Changing an antibody against HypA

The target is the hydrogenase maturation factor HypA from Bacteroidota: MHELSIAHSVLSIAERTFPADARGSISGVNIQVGELSSIETEALQFAFSAIRSGTVLERAELQIELIPGEAKCADCGCVFHMNSFGMACPECQGFLVNILRGKELKVLSLTVEE

The starting antibody Fv, numbered sequentially along each chain: VH: QVQLQQSGDDLVKPGASVKLSCKASGYTFTSYDIDWIKQRPGQGLEWIGRIDPEDGTTYYNEIFKGKATLTVDISSSTAYIQLSSLSSEDSAVYFCARDKKGYFALAYWGQGTSVTVSS VL: DIQMTQSPASLSASVGETVTITCRTSGDVSILLAWYQQKQGKSPQLLVYNAKRLADGVPSRFSGSGSVTQYTLKISSLQPEDFGNYYCQHINLDSLTFGGGTKVEIK

This is the structural model for those sequences.
């Protein structure tokens, strides 16, 4: 399961960055997720909540920056919002597109309480 | 033990295609992504792309889009890279590699496959 | 996409010397940075992950440090087996970038 694996990877980074007795000191985890990625953001939120208890992430909130899908039609040059693979160009109905944005999947930062 | 065993070296003609394999053992194949890396003679390491064996999701370095195609065969625990329209610039050693969860680093490497494109 | 600038491109040193290799990144990589050693004709081997953690079996004369956009690999008391090529690398869930490499040669 991708979402659970991502959540565990973030926890592993946090545990390696902060002392074992720093439970609850991280207030936020920032992740960038594209609309056209294979990641379900609600599933990622659920996986994160499931693994954080009793860890340095116990009080952390997962902040997801959703990057909208954006494509350029190879036939007519139209730039349009794409929310799923296989979507046709709204101007010319062509299916040949170049993905400009929406495939992102990045751990951006961990936020600590001051 | 985690092992990535790559296919034997290949001599190919310009314009042809080649398909290289990376057989995984010692772990659950679908649980970890496979990365592919190119190294031309005397040059540095260049990331080609990544494939998730569970659902076939791929990420490519932009410069390899149209050149490289990553696939997997789950039943044989094998990852593949296909290189198309071969030219002398494609002569290189190709590595497969796998991460270790939470490391954000390639902890396990195959031995490499040398591809030589000759006229 | 993160660009990585590794310096120097090459260096010469004697056994017993301490050397430092630097990797600068175009953006904050939040310690998601690794170092590899590659000996001629061999696959790369992981030395350091998460900027400062030594991989299993790596001698303590290797150390990694840095944060945000500047990272350093230090090799204290060089040994004959330490000559070769060194690469920094950034990896995220959707991407991977290598530095250009540093050749460490015997003086």
């Amino acid at each position: 399961m991708h979402e659970l694996s991502i959540a565990h990877s973030v926890l592993s980074i946090a545990e390696r960055t902060f002392p074992a007795d720093a439970r609850g000191s991280i207030s936020g985890v920032n992740i960038q997720v594209g609309e056209l990625s294979s990641i379900e953001t609600e599933a990622l939120q659920f996986a994160f909540s499931a693994i954080r208890s009793g860890t340095v992430l116990e009080r952390a909130e997962l902040q997801i920056e959703l990057i909208p899908g954006e494509a350029k039609c190879a036939d007519c040059g139209c730039v349009f919002h794409m929310n799923s693979f296989g979507m046709a160009c709204p101007e010319c109905q062509g299916f040949l597109v170049n993905i400009l944005r929406g495939k992102e999947l990045k751990v951006l930062s961990l936020t600590v309480e001051e | 033990q985690v092992q990535l065993q790559q296919s034997g070296d290949d001599l190919v003609k310009p314009g042809a295609s080649v398909k290289l394999s990376c057989k995984a053992s010692g772990y659950t194949f679908t649980s970890y992504d496979i990365d592919w890396i190119k190294q031309r003679p005397g040059q540095g390491l260049e990331w080609i792309g990544r494939i998730d064996p569970e659902d076939g999701t791929t990420y490519y370095n932009e410069i390899f889009k149209g050149k490289a195609t990553l696939t997997v065969d789950i039943s044989s625990s094998t990852a593949y890279i296909q290189l198309s329209s071969l030219s002398s610039e494609d002569s290189a050693v190709y590595f497969c590699a796998r991460d270790k969860k939470g490391y954000f680093a390639l902890a396990y490497w195959g031995q490499g496959t040398s591809v030589t494109v000759s006229s | 996409d993160i660009q990585m600038t590794q310096s120097p491109a090459s260096l010469s040193a004697s056994v017993g010397e301490t050397v430092t290799i630097t990797c600068r990144t175009s953006g904050d990589v939040s310690i998601l940075l690794a170092w590899y050693q590659q000996k001629q004709g061999k696959s790369p081997q992981l030395l350091v992950y998460n900027a400062k953690r030594l991989a299993d079996g790596v001698p303590s004369r290797f150390s990694g440090s840095g944060s945000v956009t500047q990272y350093t690999l230090k090799i204290s008391s060089l040994q004959p087996e330490d000559f070769g090529n060194y690469y920094c690398q950034h990896i995220n869930l959707d991407s991977l970038t290598f530095g250009g490499g540093t050749k460490v040669e015997i003086k």

All structures and effects here are predictions, with no binding measurements behind them.

Heavy Tyr59 lies against the target's Lys103 and hydrogen-bonds to its backbone. What happens on changing tyrosine 59 to leucine?

Result: a large predicted loss. The model cannot place the mutant reliably. Leucine keeps some greasy bulk, but perhaps this loop of the target needs the ring or its hydroxyl.

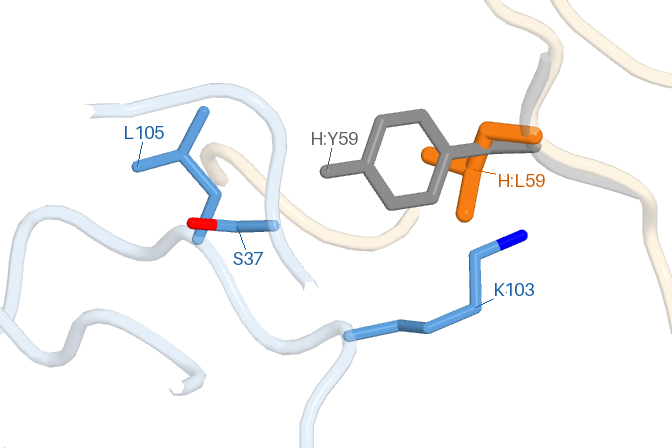
Heavy tyrosine 59 (gray) to leucine (orange), overlaid on the earlier pose, with target Ser37, Lys103 and Leu105 in blue. Each close-up shows one of several predicted models, with close polar atoms joined by dashes; a bond that most other predictions lack is treated as absent in the text.

Heavy Asp55 only grazes target His2 and Ser38. What if aspartate 55 to leucine accompanies heavy tyrosine 59 to glutamate, beside target Lys103?

Result: the calculation strongly disfavors the pair, and no dependable pose emerges. Glutamate might complement a lysine, but it brings no rescue here. Either replacement could be responsible.

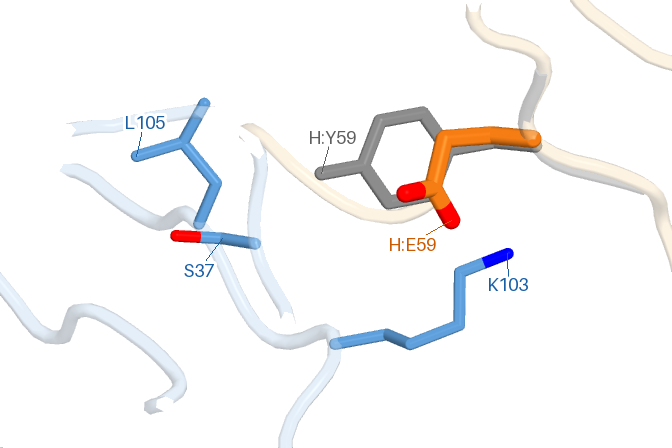
Heavy tyrosine 59 to glutamate, overlaid on the earlier pose near target Ser37, Lys103 and Leu105.

In the same loop, CDR-H2, heavy Glu54 brushes target Met1. Does glutamate 54 to glycine matter?

Result: the prediction hardly moves, so the starting antibody remains the best design so far. Glycine makes no lasting contact, and heavy Lys101 loses its hydrogen bond to target Ser5. Both interactions seem dispensable.

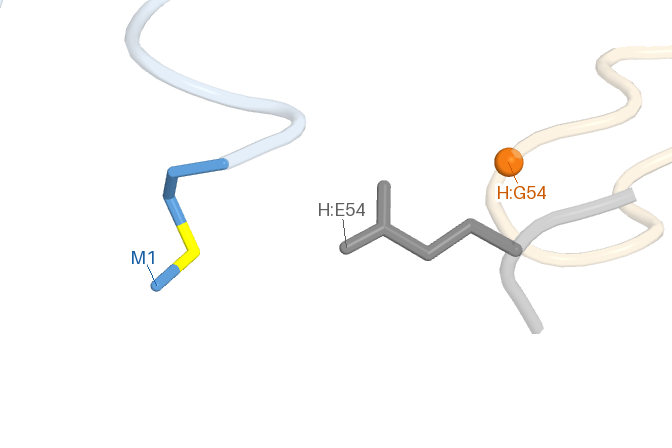
Heavy glutamate 54 to glycine, with target Met1.

Heavy Gly102 skims the target helix at Ser9, Ser12, Ile13 and Arg16, and light Asn50 just reaches Arg16. How do heavy glycine 102 to serine and light asparagine 50 to arginine fare together?

Result: this mutant is less likely to bind, by the model. It docks differently, with Ser102 grazing target Glu40, Glu42 and Ala43, and Arg50 resting on target Phe46. Crowding at the helix or repulsion from Arg16 could explain the move.

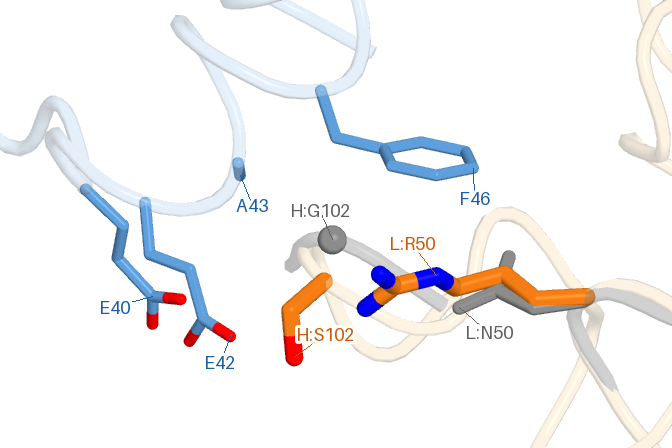
Heavy glycine 102 to serine and light asparagine 50 to arginine, with the old binder overlaid on the new pose near target Glu40, Glu42, Ala43 and Phe46.

Light Asp94 lies along target Glu104, Leu105 and Lys106, hydrogen-bonding to the Leu105 backbone and forming a salt bridge with Lys106. What follows from aspartate 94 to lysine, together with heavy glycine 102 to histidine beside the helix?

Result: the predicted loss is large, and the docking is unresolved. Lysine would turn an attraction to Lys106 into repulsion, while histidine adds bulk where there was no side chain. Both may contribute.

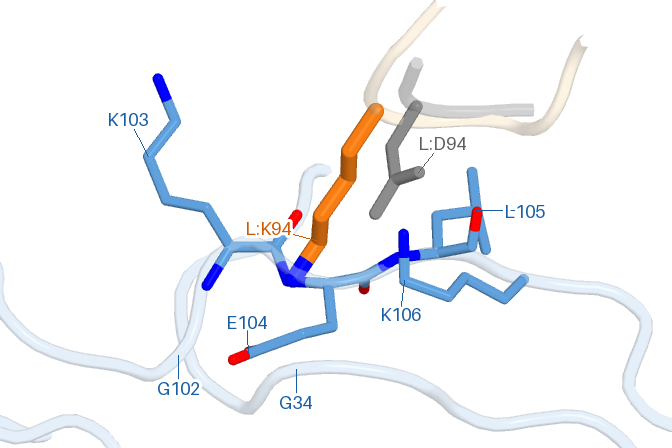
Light aspartate 94 to lysine, overlaid on the earlier pose near target Glu104, Leu105 and Lys106.

Next door in CDR-L3, light Leu93 nestles against target Leu105 and Val107. What does leucine 93 to serine do?

Result: by the model, binding becomes far less likely, with no trustworthy pose. A small polar side chain probably leaves this hydrophobic patch of the target's strand uncovered.

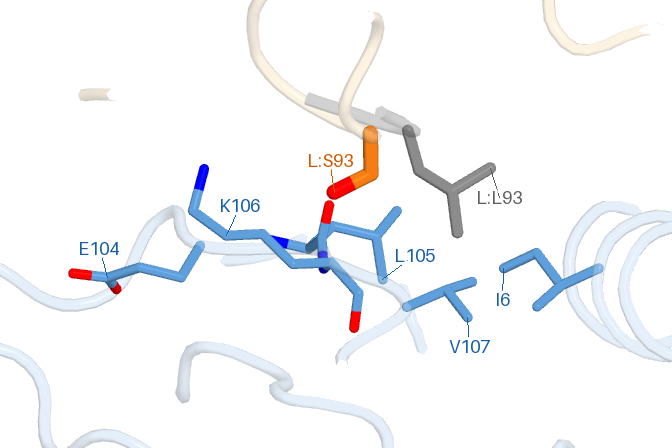
Light leucine 93 to serine, overlaid on the earlier pose near target Ile6, Leu105 and Val107.

Heavy Asp52 hydrogen-bonds to target His2, and light Leu32 leans on target Ile13. What about heavy aspartate 52 to leucine with light leucine 32 to valine?

Result: this combination is heavily disfavored by the calculation and finds no settled position. Valine may fall short of Ile13, or leucine may fit poorly beside His2.

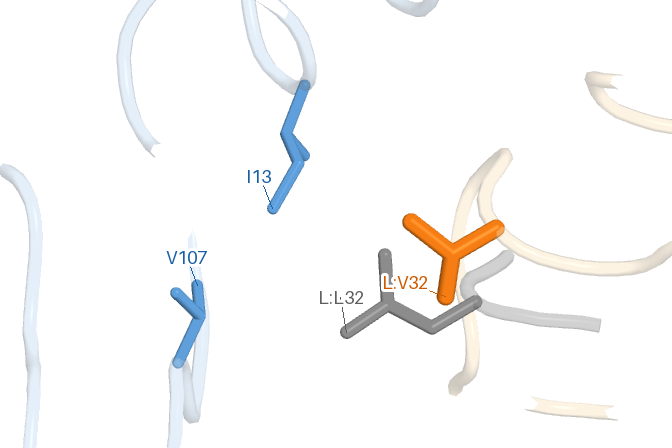
Light leucine 32 to valine, with target Ile13 and Val107.

Light Ile31 sits against target Thr17. How does isoleucine 31 to arginine do alongside heavy tyrosine 59 to threonine, at the Lys103 contact?

Result: the model predicts a large loss and offers no reliable complex. Losing the tyrosine may be enough, though arginine also brings positive charge toward a helix already carrying Arg16.

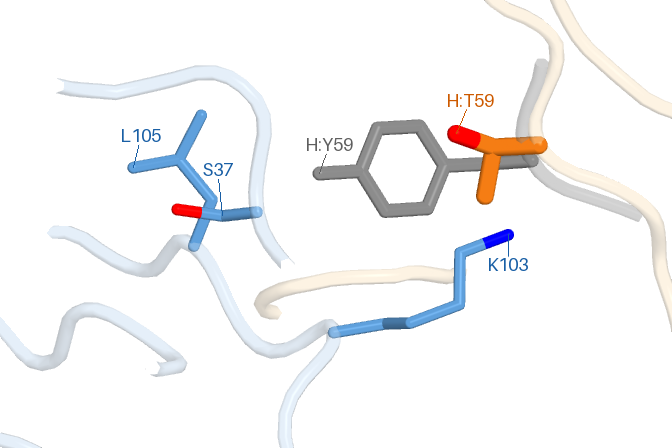
Heavy tyrosine 59 to threonine, overlaid on the earlier pose near target Ser37, Lys103 and Leu105.

Light Asn92 touches target Lys106 and hydrogen-bonds to the Val107 backbone, while light Leu93 covers Leu105 and Val107. What comes of asparagine 92 to tyrosine plus leucine 93 to phenylalanine?

Result: the mutant is much less likely to bind, by the model, and its placement is uncertain. The rings may be too bulky for this strand, and asparagine's amide is gone.

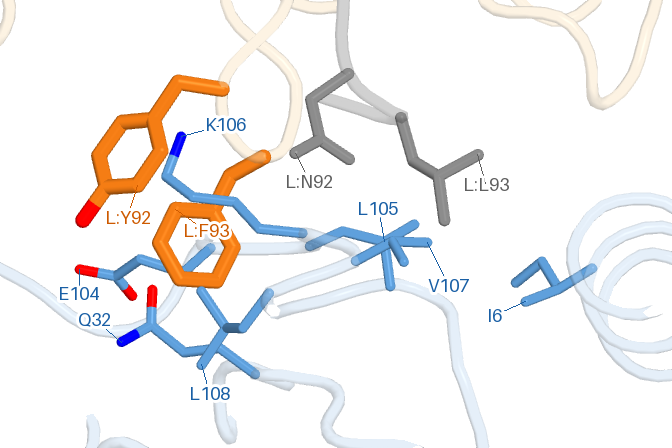
Light asparagine 92 to tyrosine and leucine 93 to phenylalanine, overlaid on the earlier pose near target Leu105, Lys106 and Val107.

Heavy Gly102 and light Leu32 both face target Ile13, the glycine only lightly. What is the effect of glycine 102 to asparagine with leucine 32 to tyrosine?

Result: a large predicted loss, without a credible pose. Both side chains grow and may crowd the helix, but their effects cannot be separated.

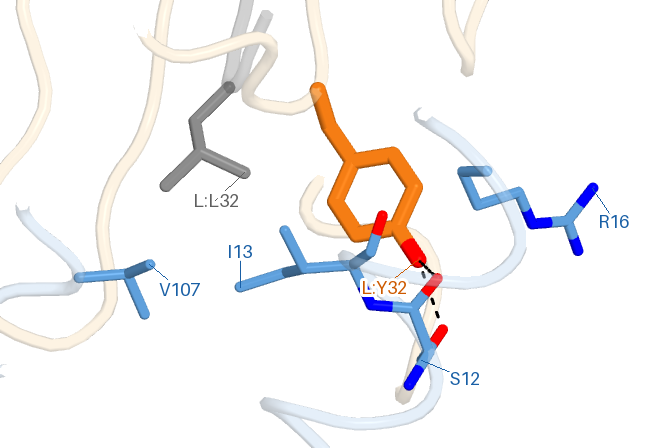
Light leucine 32 to tyrosine, with target Ser12, Ile13, Arg16 and Val107.

Heavy Asp52 and light Asn92 hydrogen-bond to target His2 and the Val107 backbone, respectively. What if the replacements are aspartate 52 to phenylalanine and asparagine 92 to leucine?

Result: the calculation strongly disfavors them and leaves the docking in doubt. Leucine is close to asparagine in size, but its side chain cannot hydrogen-bond. That may matter, as may phenylalanine's bulk.

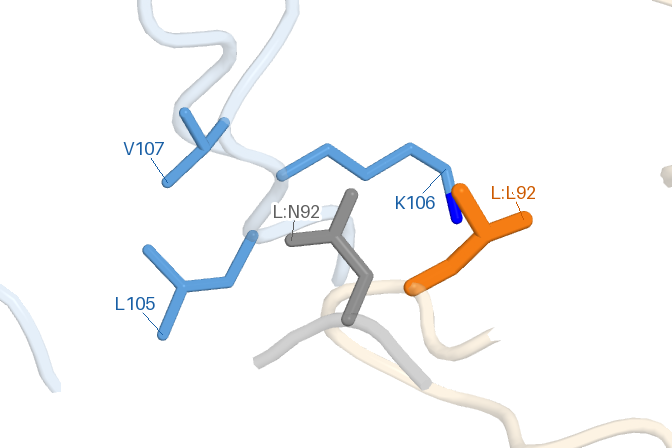
Light asparagine 92 to leucine, overlaid on the earlier pose near target Leu105, Lys106 and Val107.

How does heavy aspartate 52 to serine fare alone, at that same His2 contact?

Result: essentially no predicted change, and the replacement is not kept. Serine merely brushes target Met1, while heavy Lys101 loses its bond to Ser5 and light Ile31 leaves Thr17. The His2 bond thus looks optional, so the earlier losses may reflect larger hydrophobic residues here or the accompanying replacements.

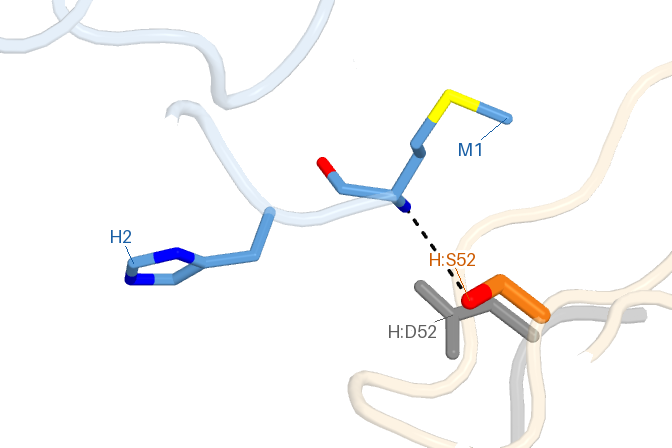
Heavy aspartate 52 to serine, with target Met1 and His2.

Light Tyr49, a framework residue, rests against target Arg16. What does tyrosine 49 to tryptophan bring?

Result: the calculation rates it about equal, and tyrosine stays. Tryptophan also lies on Arg16, which gains contacts with heavy Tyr103, heavy Phe104 and light Asn50. Meanwhile heavy Thr58 and Tyr59 let go of target Lys103, so the changes may cancel.

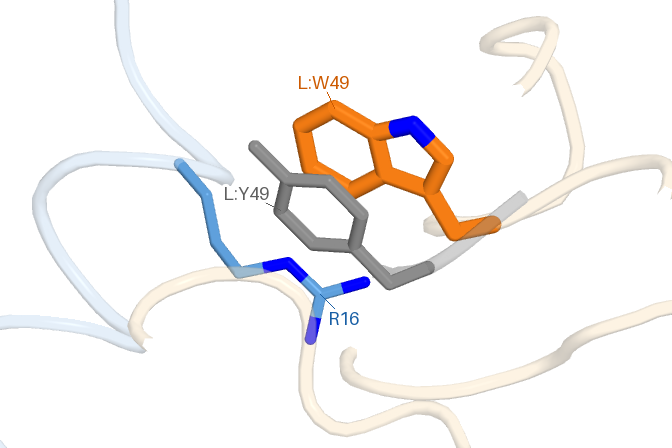
Light tyrosine 49 to tryptophan, with target Arg16.

Heavy Tyr59 offers target Lys103 both packing and a hydrogen bond. What happens with tyrosine 59 to asparagine?

Result: binding is far less likely, by the model, and no clear pose appears. Neither a polar amide nor greasy leucine substitutes, suggesting that the aromatic ring matters. Yet the Trp49 mutant loses the Lys103 contacts without penalty, so they do not fully explain this.

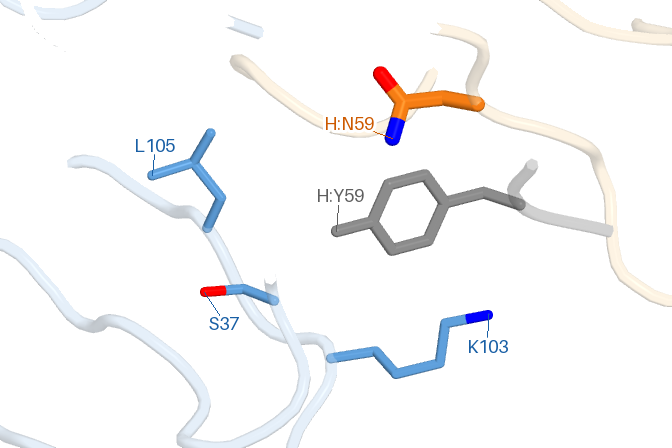
Heavy tyrosine 59 to asparagine, overlaid on the earlier pose near target Ser37, Lys103 and Leu105.

In CDR-H3, heavy Tyr103 lies against target Arg16. How does tyrosine 103 to glutamate compare?

Result: a predicted gain, making this the best design so far. Glutamate still packs against Arg16, and the heavy Gly102 backbone gains a hydrogen bond to target Ser12. Negative charge plausibly suits the arginine, although no salt bridge is seen.

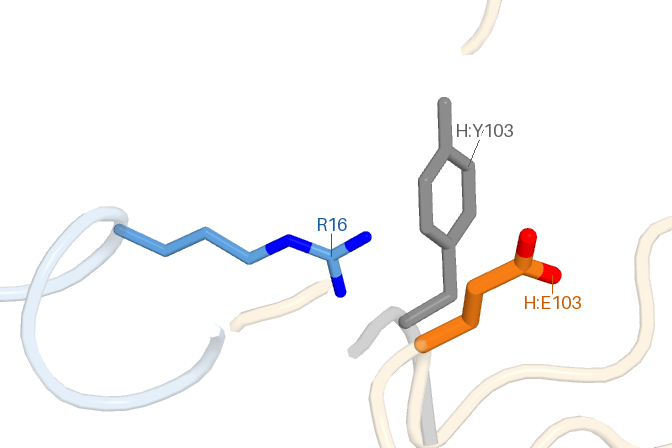
Heavy tyrosine 103 to glutamate, with target Arg16.

With Glu103 in place, heavy Lys101 grazes target His2, Ser5 and Ser9, and heavy Phe104 presses on Ser9 and Ile13. What of lysine 101 to arginine with phenylalanine 104 to serine?

Result: the calculation favors the pair, and both are carried forward. Arg101 only skims His2 and Ser9, and Ser104 just reaches Arg16. Heavy Asp52 loses its hydrogen bond to His2, and heavy Thr58 and Tyr59 lose theirs to Lys103. These contacts do not explain the gain, and neither replacement can be credited alone.

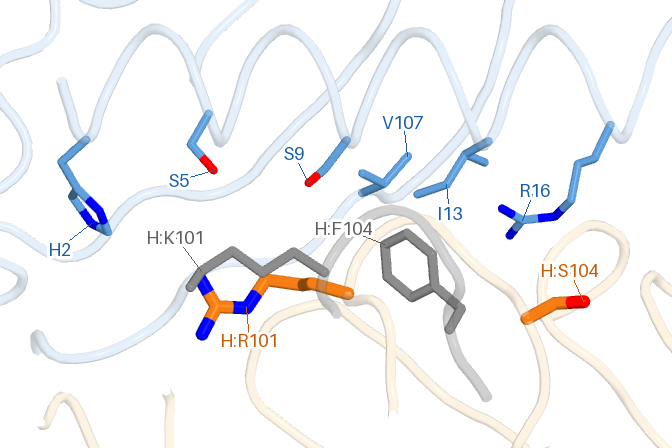
Heavy lysine 101 to arginine and phenylalanine 104 to serine, with target His2, Ser9, Ile13 and Arg16.

In this design, light Asp28 brushes target Leu108 and light Ser95 hydrogen-bonds to target Lys106. What follows from aspartate 28 to glycine with serine 95 to arginine?

Result: a large predicted loss against the best design so far, with no convincing pose. Arginine may repel Lys106, though glycine could also loosen CDR-L1.

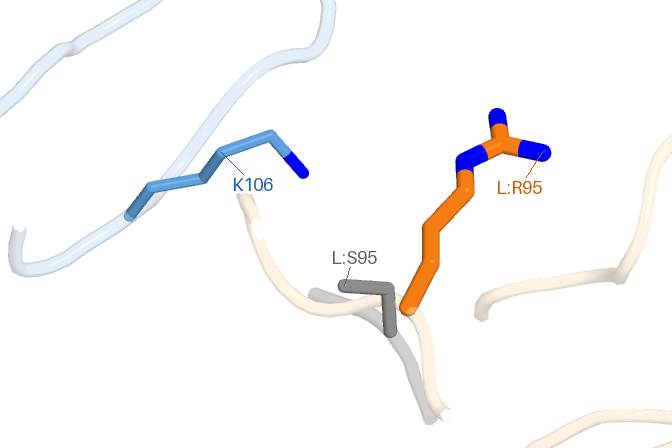
Light serine 95 to arginine, overlaid on the earlier pose near target Lys106.

The best design overall carries heavy Arg101, Glu103 and Ser104. By the model it is far more likely to bind than the start, though its interface is predicted with only moderate confidence.

Its sequence is: VH: QVQLQQSGDDLVKPGASVKLSCKASGYTFTSYDIDWIKQRPGQGLEWIGRIDPEDGTTYYNEIFKGKATLTVDISSSTAYIQLSSLSSEDSAVYFCARDKRGESALAYWGQGTSVTVSS VL: DIQMTQSPASLSASVGETVTITCRTSGDVSILLAWYQQKQGKSPQLLVYNAKRLADGVPSRFSGSGSVTQYTLKISSLQPEDFGNYYCQHINLDSLTFGGGTKVEIK

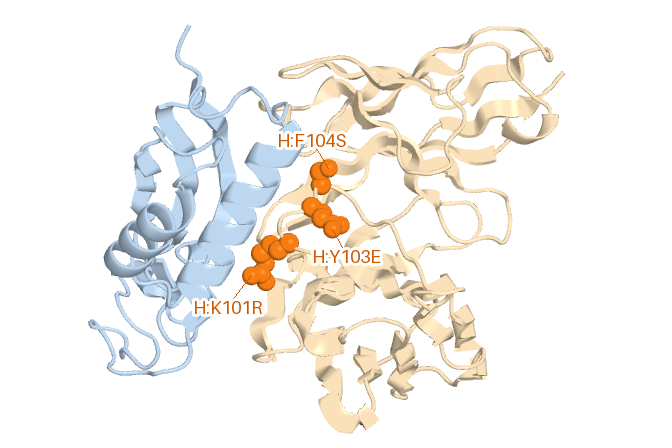
The whole final complex, with the target pale blue, the binder pale orange and the side chains that differ from the start as orange spheres.

What, then, does HypA want? The predictions favor gripping its Leu105 to Val107 strand and its Ile13 to Thr17 helical face, mostly through the light chain. At the strand, they favor hydrophobic light Leu93 on Leu105 and Val107, with light Asn92 and Asp94 hydrogen-bonding to the backbone, and Asp94 and Ser95 engaging Lys106. At the helix, aliphatic light Ile31 and Leu32 cover Ile13, while aromatic light Tyr49, polar light Asn50 and Arg53, and acidic heavy Glu103 surround Arg16. Heavy Arg101 and Ser104 are favored as a pair.

The predictions argue against serine at light 93 and against giving up heavy Tyr59, although that tyrosine is not among the final design's main contacts. More tentatively, since these changes come only in pairs, they disfavor positive charge beside target Lys106, aromatic bulk at light 92 and 93, and any of the tested side chains in place of heavy Gly102.